Client: The target is a HAD-IB family hydrolase from Helicobacter.

Target sequence: MKIAFFDFDGTITYGDSFAKFLKFVLGARFYIKILQNLHILILYKLNIIDNATTKQKILKSCLGGKSWADISKKCDEFVEFLESYCKDSAKSKLFWHKSEGHKVAIVSASFEQYLRPLCDKWGIDLMATSMEIKDGVITGRFDKPNCYGAQKVARIKEKYDLSAFECIYVYGDTRGDKEMLELASPNCGFYRIFS

Starting binder: QPIDIDDLDDEELEMARFYRRMLRTPPFRGFIRAMFKAFLSLDNEDDDDEEEEDEEEKEEEFEEEVEEMAEELERLYEQ

Predicted structure:
């Protein structure tokens, strides 16, 4: 059995999907929300708060208190955009793995709530950051740790026994994929190969 | 779905007017662009992996986002 792990943003897609999702949900109000969060972005640029904290605070500002029922409809509708935002070369490689009978998983710092419908459509596994949903409401907190760097490896090892696979393929494009890329079998780690 | 002006409270309307003015003022436009760049790259933030070729393409993407933002704010301001 062989397995393929794909980073999503920047690897499969042309760019980051979180801001695109927020803009899709909020419309023009998205720009007002960015203004309201300028102080958070300044703290991030000054290295006072880290990426995960910045993302969590923006998530809470934009979606905190909103009905999951309403937002989940947006997640379903967002699939059409996500598919158009994917590089053809990356999709071809991903589906080649499926055609060979390999297990395929996306491992992403993006939120599983809007990635899950795409992964279900493609019939592949997903390990991602997760929004906390309590009593049908998005709280603005993470339900699982930010799926980035070493956490990607931890999530992979929680779900799979890697010794059971004769070949491990890994596709990534940033330093946040360094630890995951180190899991790859010889000549099966691919860095920035899609265009 | 566009935001109806009736959906925005007074604070949101004042924020939109201020932001529109900032986008028309070059020093503040540059500052806003930098903050958008930080936000738009949260999941893909490694500077060492963003060399010259990628930077030019990303600059075009950011410029498109800034222009789209300006257009949306003008639409809201038109009542």
């Amino acid at each position: 059995m062989k397995i393929a792990f794909f980073d999503f943003d920047g690897t499969i897609t042309y760019g980051d999907s979180f801001a695109k999702f927020l803009k899709f949900v909020l419309g023009a109000r998205f720009y007002i929300k960015i203004l309201q969060n300028l102080h958070i972005l300044i703290l991030y640029k000054l290295n006072i708060i880290d990426n995960a904290t910045t993302k969590q605070k923006i998530l809470k500002s934009c979606l905190g208190g909103k009905s999951w029922a309403d937002i989940s409809k947006k997640c379903d509708e967002f699939v059409e955009f996500l598919e158009s935002y994917c590089k053809d070369s990356a999709k071809s490689k991903l589906f080649w793995h499926k055609s060979e009978g390999h297990k395929v998983a996306i491992v992403s710092a993006s939120f599983e709530q809007y990635l899950r419908p795409l992964c279900d459509k493609w019939g592949i596994d997903l390990m991602a950051t997760s929004m906390e949903i309590k009593d049908g409401v998005i709280t603005g907190r993470f339900d699982k740790p930010n799926c980035y760097g070493a956490q990607k490896v931890a999530r992979i090892k929680e779900k799979y026994d890697l010794s059971a696979f004769e070949c491990i393929y890994v596709y990534g494009d940033t330093r946040g994929d360094k630890e995951m890329l180190e899991l790859a079998s010889p000549n099966c780690g691919f860095y920035r190969i899609f265009s | 779905q566009p935001i109806d002006i009736d959906d925005l409270d007074d604070e949101e309307l004042e924020m939109a007017r201020f932001y529109r003015r900032m986008l028309r003022t070059p020093p503040f436009r540059g500052f806003i662009r930098a903050m958008f760049k930080a936000f738009l790259s949260l999941d893909n933030e490694d500077d060492d992996d963003e060399e010259e070729e990628d930077e030019e393409e990303k600059e075009e993407e950011f410029e498109e986002e800034v222009e789209e933002m300006a257009e949306e704010l003008e639409r809201l301001y038109e009542q």

Consultant: The structures and binding effects described here, however plausible, are computed rather than measured.

Client: Binder E57, in helix 3, has no lasting target contact. Is the E57F variant a weaker or stronger partner?

Consultant: Weaker, the prediction says. The ring only grazes target Y14, so it probably leaves a greasy surface exposed for little return. The starting design remains our reference, the best so far.

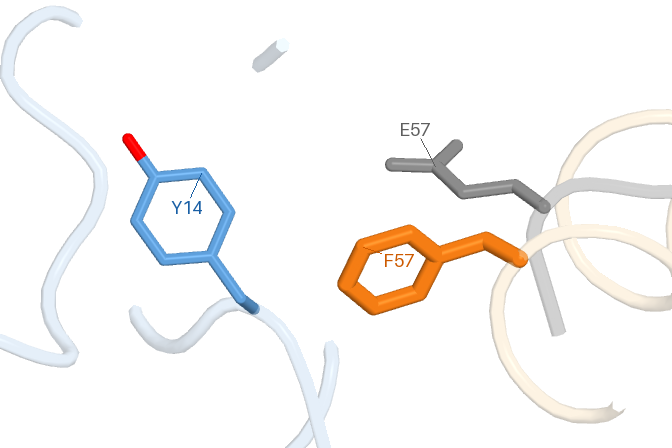
E57F beside target Y14, with the old side chain gray, the new one orange and target residues blue. Dashes in these pictures mark polar contacts in a single prediction; the discussion ignores those that don't recur across predictions.

Client: Binder loop residue L42 rests against target Y44, T54 and K55, with backbone hydrogen bonds to D16 and N51. How does L42V affect the favorability of binding?

Consultant: It is predicted to go down. Valine keeps the bond to target N51 and touches T54 and I58, but loses D16, Y44 and K55. It seems too short for this site, so leucine stays.

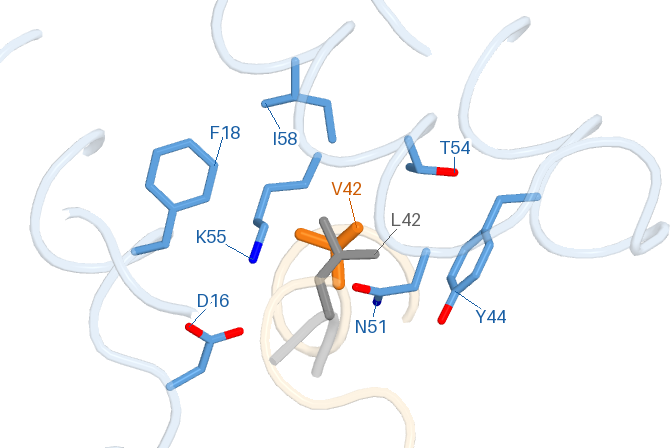
L42V among target D16, Y44, N51, T54, K55 and I58.

Client: Binder D48, in the loop, brushes target R175, and M69 in helix 3 lies against target Y31. Is binding diminished in D48Y+M69L?

Consultant: Yes, predicted binding is diminished. The tyrosine finds no steady partner, the leucine hardly reaches target Y31, and binder E68 loses its salt bridge to target K23. Either mutation could be responsible, and neither is kept.

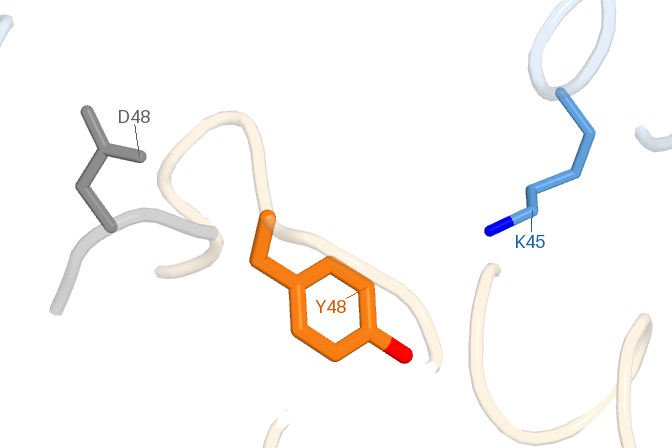
D48Y near target K45, with the old binder laid onto the new pose.

Client: Binder I3, in the opening loop, touches target A28 and R29. After I3L, how well does the design bind?

Consultant: Better than before, by prediction. Leucine keeps those contacts and adds target I32, perhaps because branching farther from the backbone suits this nonpolar patch. This design becomes the reference.

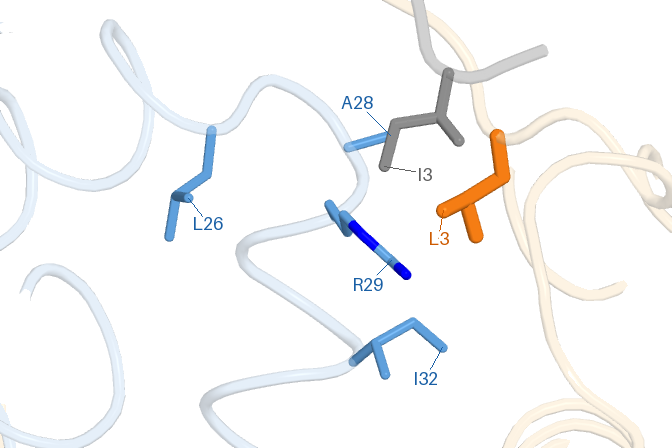
I3L with target L26, A28, R29 and I32.

Client: Binder Y19 in helix 1 meets target L35 and L38, while A38 in helix 2 meets target Y44 and K45. Does Y19W+A38I make a weaker or stronger partner?

Consultant: Stronger, as modelled. Tryptophan covers the same leucines, and isoleucine additionally reaches target L41. Both plausibly bury more hydrophobic surface, though their contributions cannot be separated. Both join the reference.

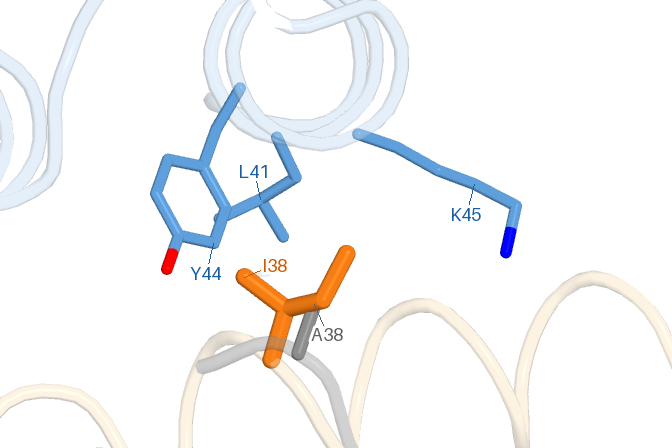
A38I with target L41, Y44 and K45.

Client: In the binder's loop, D43 forms a salt bridge with target K55 and hydrogen bonds with S110 and Y114, close to the target's acidic D9 and D16. Binder E51 has no steady partner. What does D43F+E51Q do to the favorability of binding?

Consultant: The computed favorability falls. Phenylalanine lies against target D16, F18 and K55 but gives up the polar bonds, while glutamine remains unengaged. Those bonds may outweigh the repulsion between acids, although D43F is not isolated here. The reference stands.

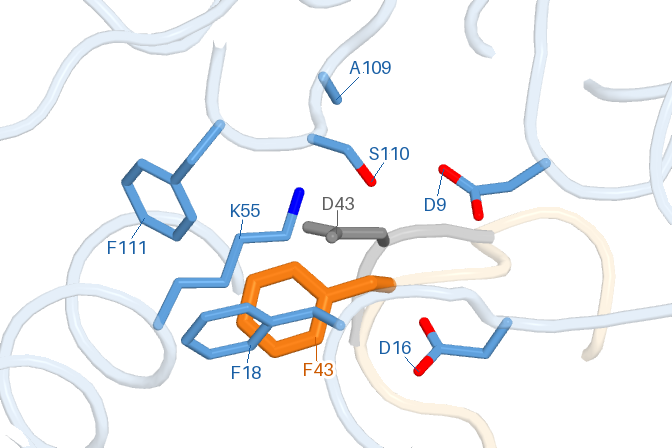
D43F among target D9, D16, F18, K55 and S110.

Client: Binder P2, in the opening loop, skims target A28, and D43 has the polar network just described. Is binding diminished with P2W+D43N?

Consultant: Yes, greatly, in the prediction. Asparagine hydrogen-bonds to target K55 and S110 but cannot form the salt bridge. Tryptophan finds no stable contact, and nearby binder Q1 loses its backbone bond to target A28, while L3 leaves target R29 and I32. The damage could come from either site, and both mutations are dropped.

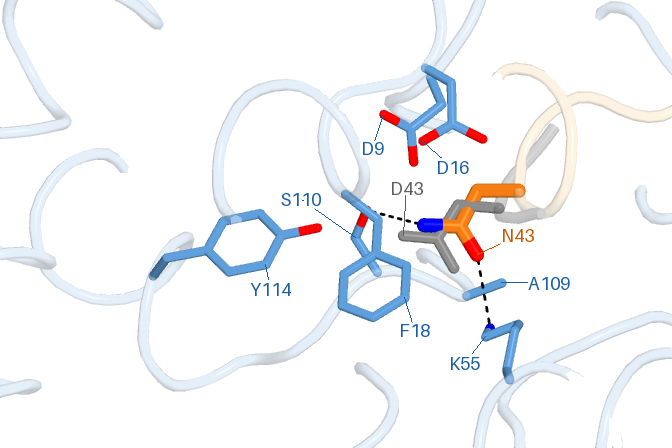
D43N among target D9, D16, K55, A109 and S110.

Client: Binder F39 in helix 2 nestles among target L22, F30, I34, L41 and I58. How well does the design bind after F39L?

Consultant: It is expected to bind better. Leucine retains target F30 and I34, picks up A19 and releases the rest. The contacts alone don't explain the gain, though a smaller side chain may let the helix seat more comfortably. F39L enters the reference.

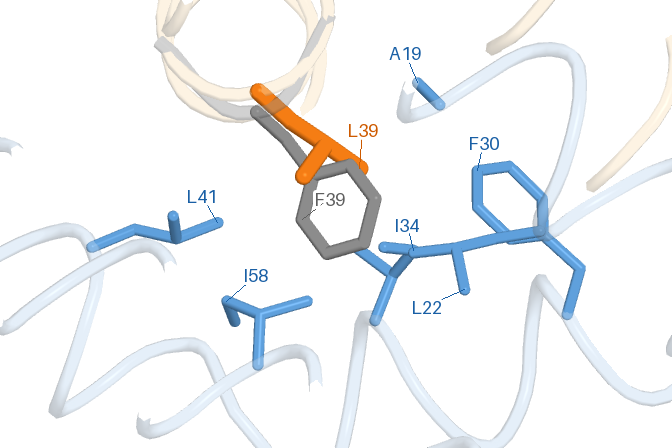
F39L among target A19, L22, F30, I34, L41 and I58.

Client: Binder loop residue D46 hydrogen-bonds to target Y148. Is the D46R variant a weaker or stronger partner?

Consultant: Neither, by prediction. Arginine forms a salt bridge with target D173 but approaches the target's positive R192, so gains and costs may cancel. The reference keeps aspartate.

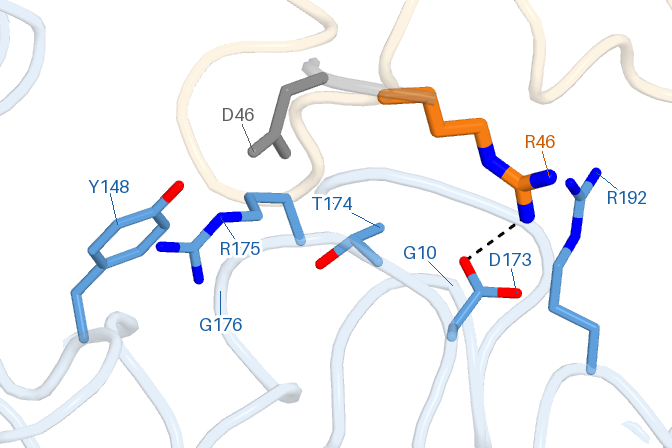
D46R with target Y148, D173 and R192.

Client: Binder P2 lightly touches target A28, and E57 still lacks a partner. How does P2H+E57F change the favorability of binding?

Consultant: It drops sharply in the prediction. Histidine only skims target A28, and phenylalanine makes no lasting contact. E57F is also unfavorable alone in the starting design, and losing proline may loosen the opening loop, but the contacts don't account for so large a drop. Neither is kept.

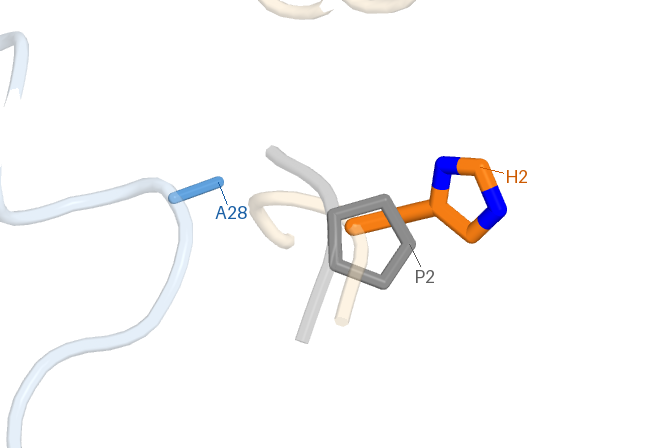
P2H beside target A28.

Client: In the reference, binder M69 fits against target Y31, I34 and L35. Does M69W diminish binding?

Consultant: Yes, the modelled loss is large. Tryptophan retains only target Y31, and the binder's opening loop loses contacts with target A28, R29 and I32. A rigid ring probably cannot follow this surface as flexible methionine does. Methionine stays.

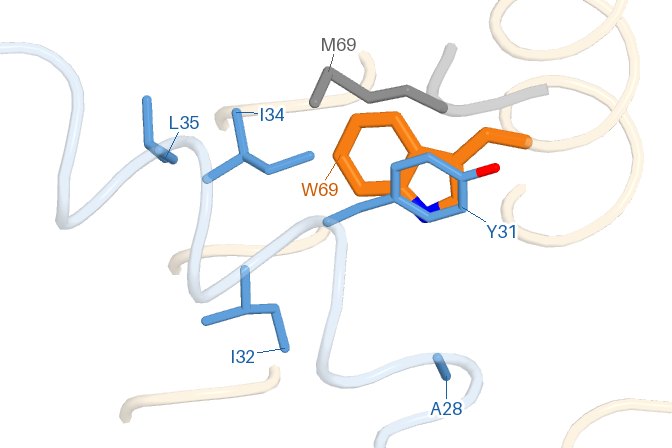
M69W with target A28, Y31, I32, I34 and L35.

Client: Binder L73 in helix 3 just reaches target I32 and L35. After L73F, how well does it bind?

Consultant: About as well as before, the prediction suggests. The ring settles against target Y31, I32 and L35, but binder L8 loses its contact with target I32. This may simply trade one patch of packing for another, and the reference is unchanged.

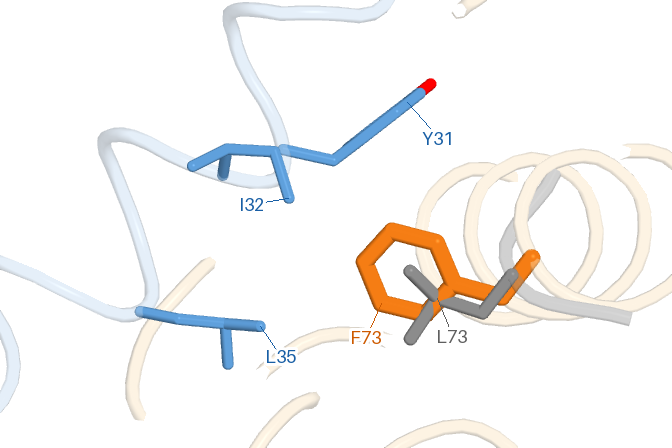
L73F with target Y31, I32 and L35.

Client: Binder loop residue N44 touches target T174, hydrogen-bonds to D173 and has a backbone bond to D16. Is N44T a weaker or stronger partner?

Consultant: Apparently neither, as computed. Threonine loses those bonds and rests against target D9 and D16, suggesting that the bonds bring little net benefit. It is not carried forward.

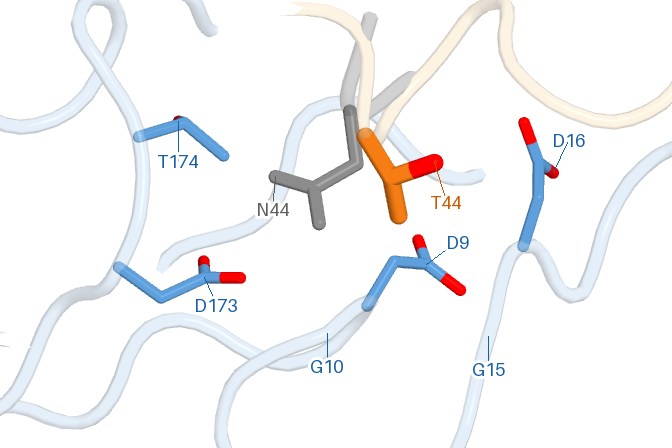
N44T among target D9, D16, D173 and T174.

Client: Binder E12 in helix 1 makes a salt bridge to target R29, hydrogen-bonds to Q36 and leans on target I32. How is the favorability of binding affected by E12A?

Consultant: It is expected to decline. Alanine scarcely reaches target I32 and Q36, and the missing charge pair and hydrogen bond are the likely cost. Glutamate stays.

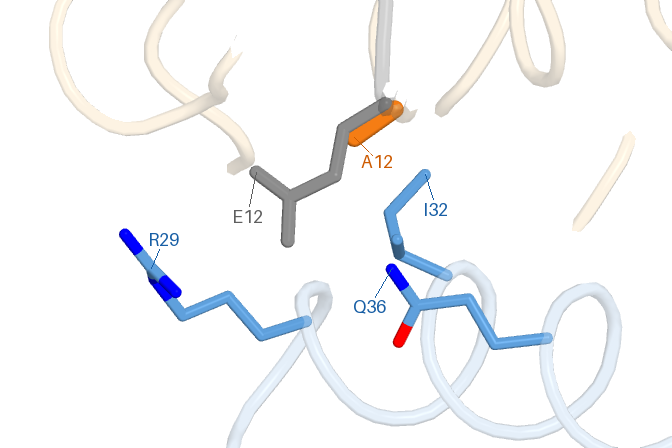
E12A with target R29, I32 and Q36.

Client: Binder D54 in helix 3 makes no persistent target contact. Is binding diminished in the D54R variant?

Consultant: No, predicted binding is about level. Arginine sits near the like-charged target R192, but binder E50 gains a salt bridge to that residue, possibly compensating. The reference stands.

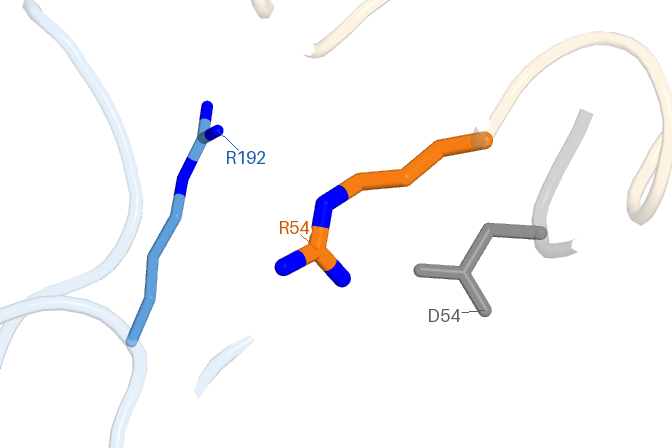
D54R near target R192.

Client: The binder's own I32, in helix 2, presses against target L38. How well does the design bind after I32V?

Consultant: Less well, according to the prediction. Valine loses target L38 and only brushes L35, so isoleucine's extra carbon seems to supply useful reach. Isoleucine is retained.

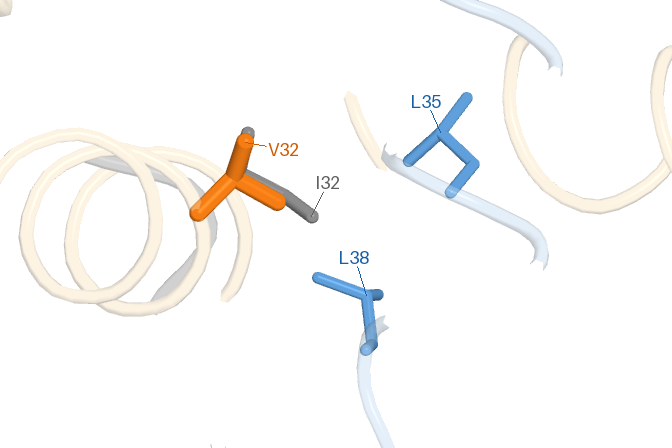
I32V with target L35 and L38.

Client: Binder E68 in helix 3 forms a salt bridge with target K23, and both touches and hydrogen-bonds to target Y31. Does E68Q make a weaker or stronger partner?

Consultant: Neither, as modelled. Glutamine hydrogen-bonds to both residues and still lies against the ring, so a neutral polar group appears sufficient. The reference keeps glutamate.

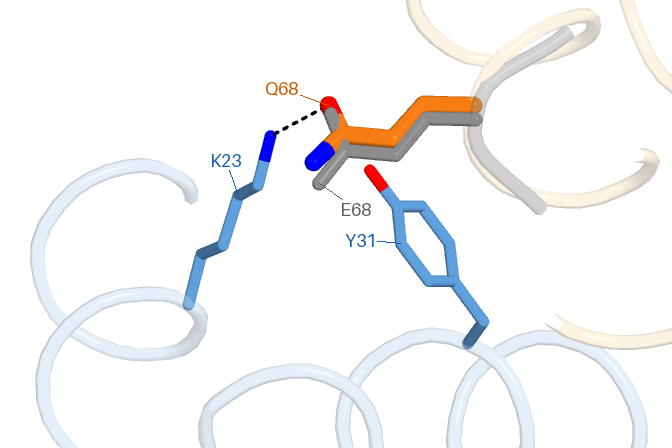
E68Q with target K23 and Y31.

Client: Binder F36 in helix 2 sits against target F30, Y31 and I34. What happens to the favorability of binding with F36L?

Consultant: It is predicted to fall steeply. Leucine holds only target I34, losing the aromatic neighbors. This site probably needs the ring's breadth, and phenylalanine stays.

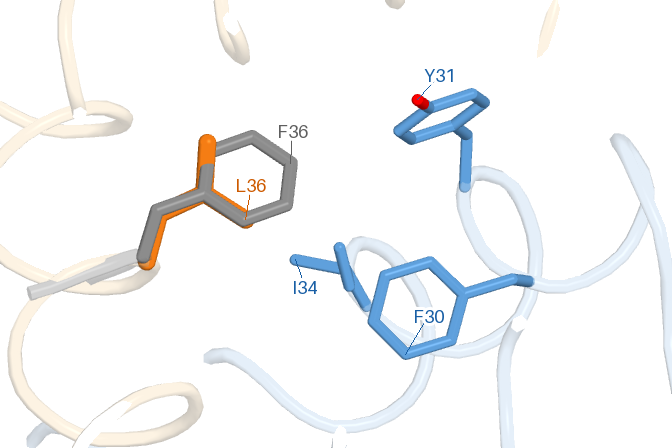
F36L with target F30, Y31 and I34.

Client: Which design is best overall?

Consultant: The one carrying I3L+Y19W+A38I+F39L. It is predicted to bind far better than the starting design, with a confidently modelled interface.

Final binder: QPLDIDDLDDEELEMARFWRRMLRTPPFRGFIRAMFKILLSLDNEDDDDEEEEDEEEKEEEFEEEVEEMAEELERLYEQ

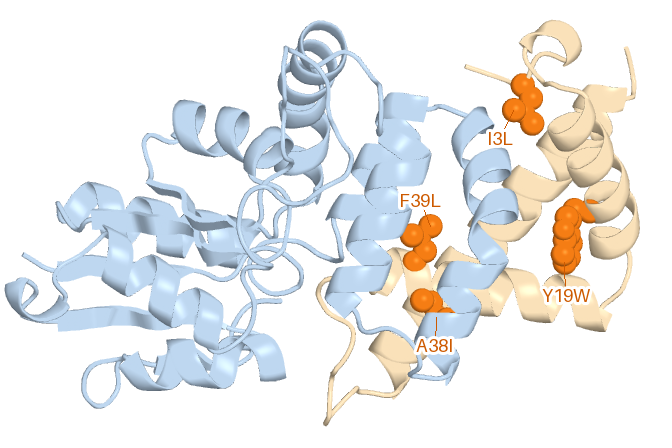
The final complex, with the target pale blue, the binder pale orange and side chains that differ from the start as orange spheres.

Client: What does this target want from a binder?

Consultant: The predictions favor closely fitted hydrophobic side chains along the target's helical surface from F30 to Y44. On the binder, that means leucine at 3, isoleucine at 32, an aromatic ring at 36, leucine at 39 and flexible methionine at 69, with W19 and I38 supported as a pair. Size depends on the site: replacing phenylalanine with leucine helps at 39 and hurts badly at 36.

They also favor binder E12 facing target R29 and Q36, and a full-length leucine at 42 beside target T54 and K55. Aspartate at 43, paired with target K55, looks worth keeping, although that evidence comes only from combined mutations. Binder positions 44, 46, 54, 68 and 73 tolerate the substitutions tried, without gain.

The predictions argue against shortening the binder's side chains at 12, 32, 36 or 42, crowding 69 with tryptophan, and adding aromatic rings where they have almost nothing to touch, as at 57.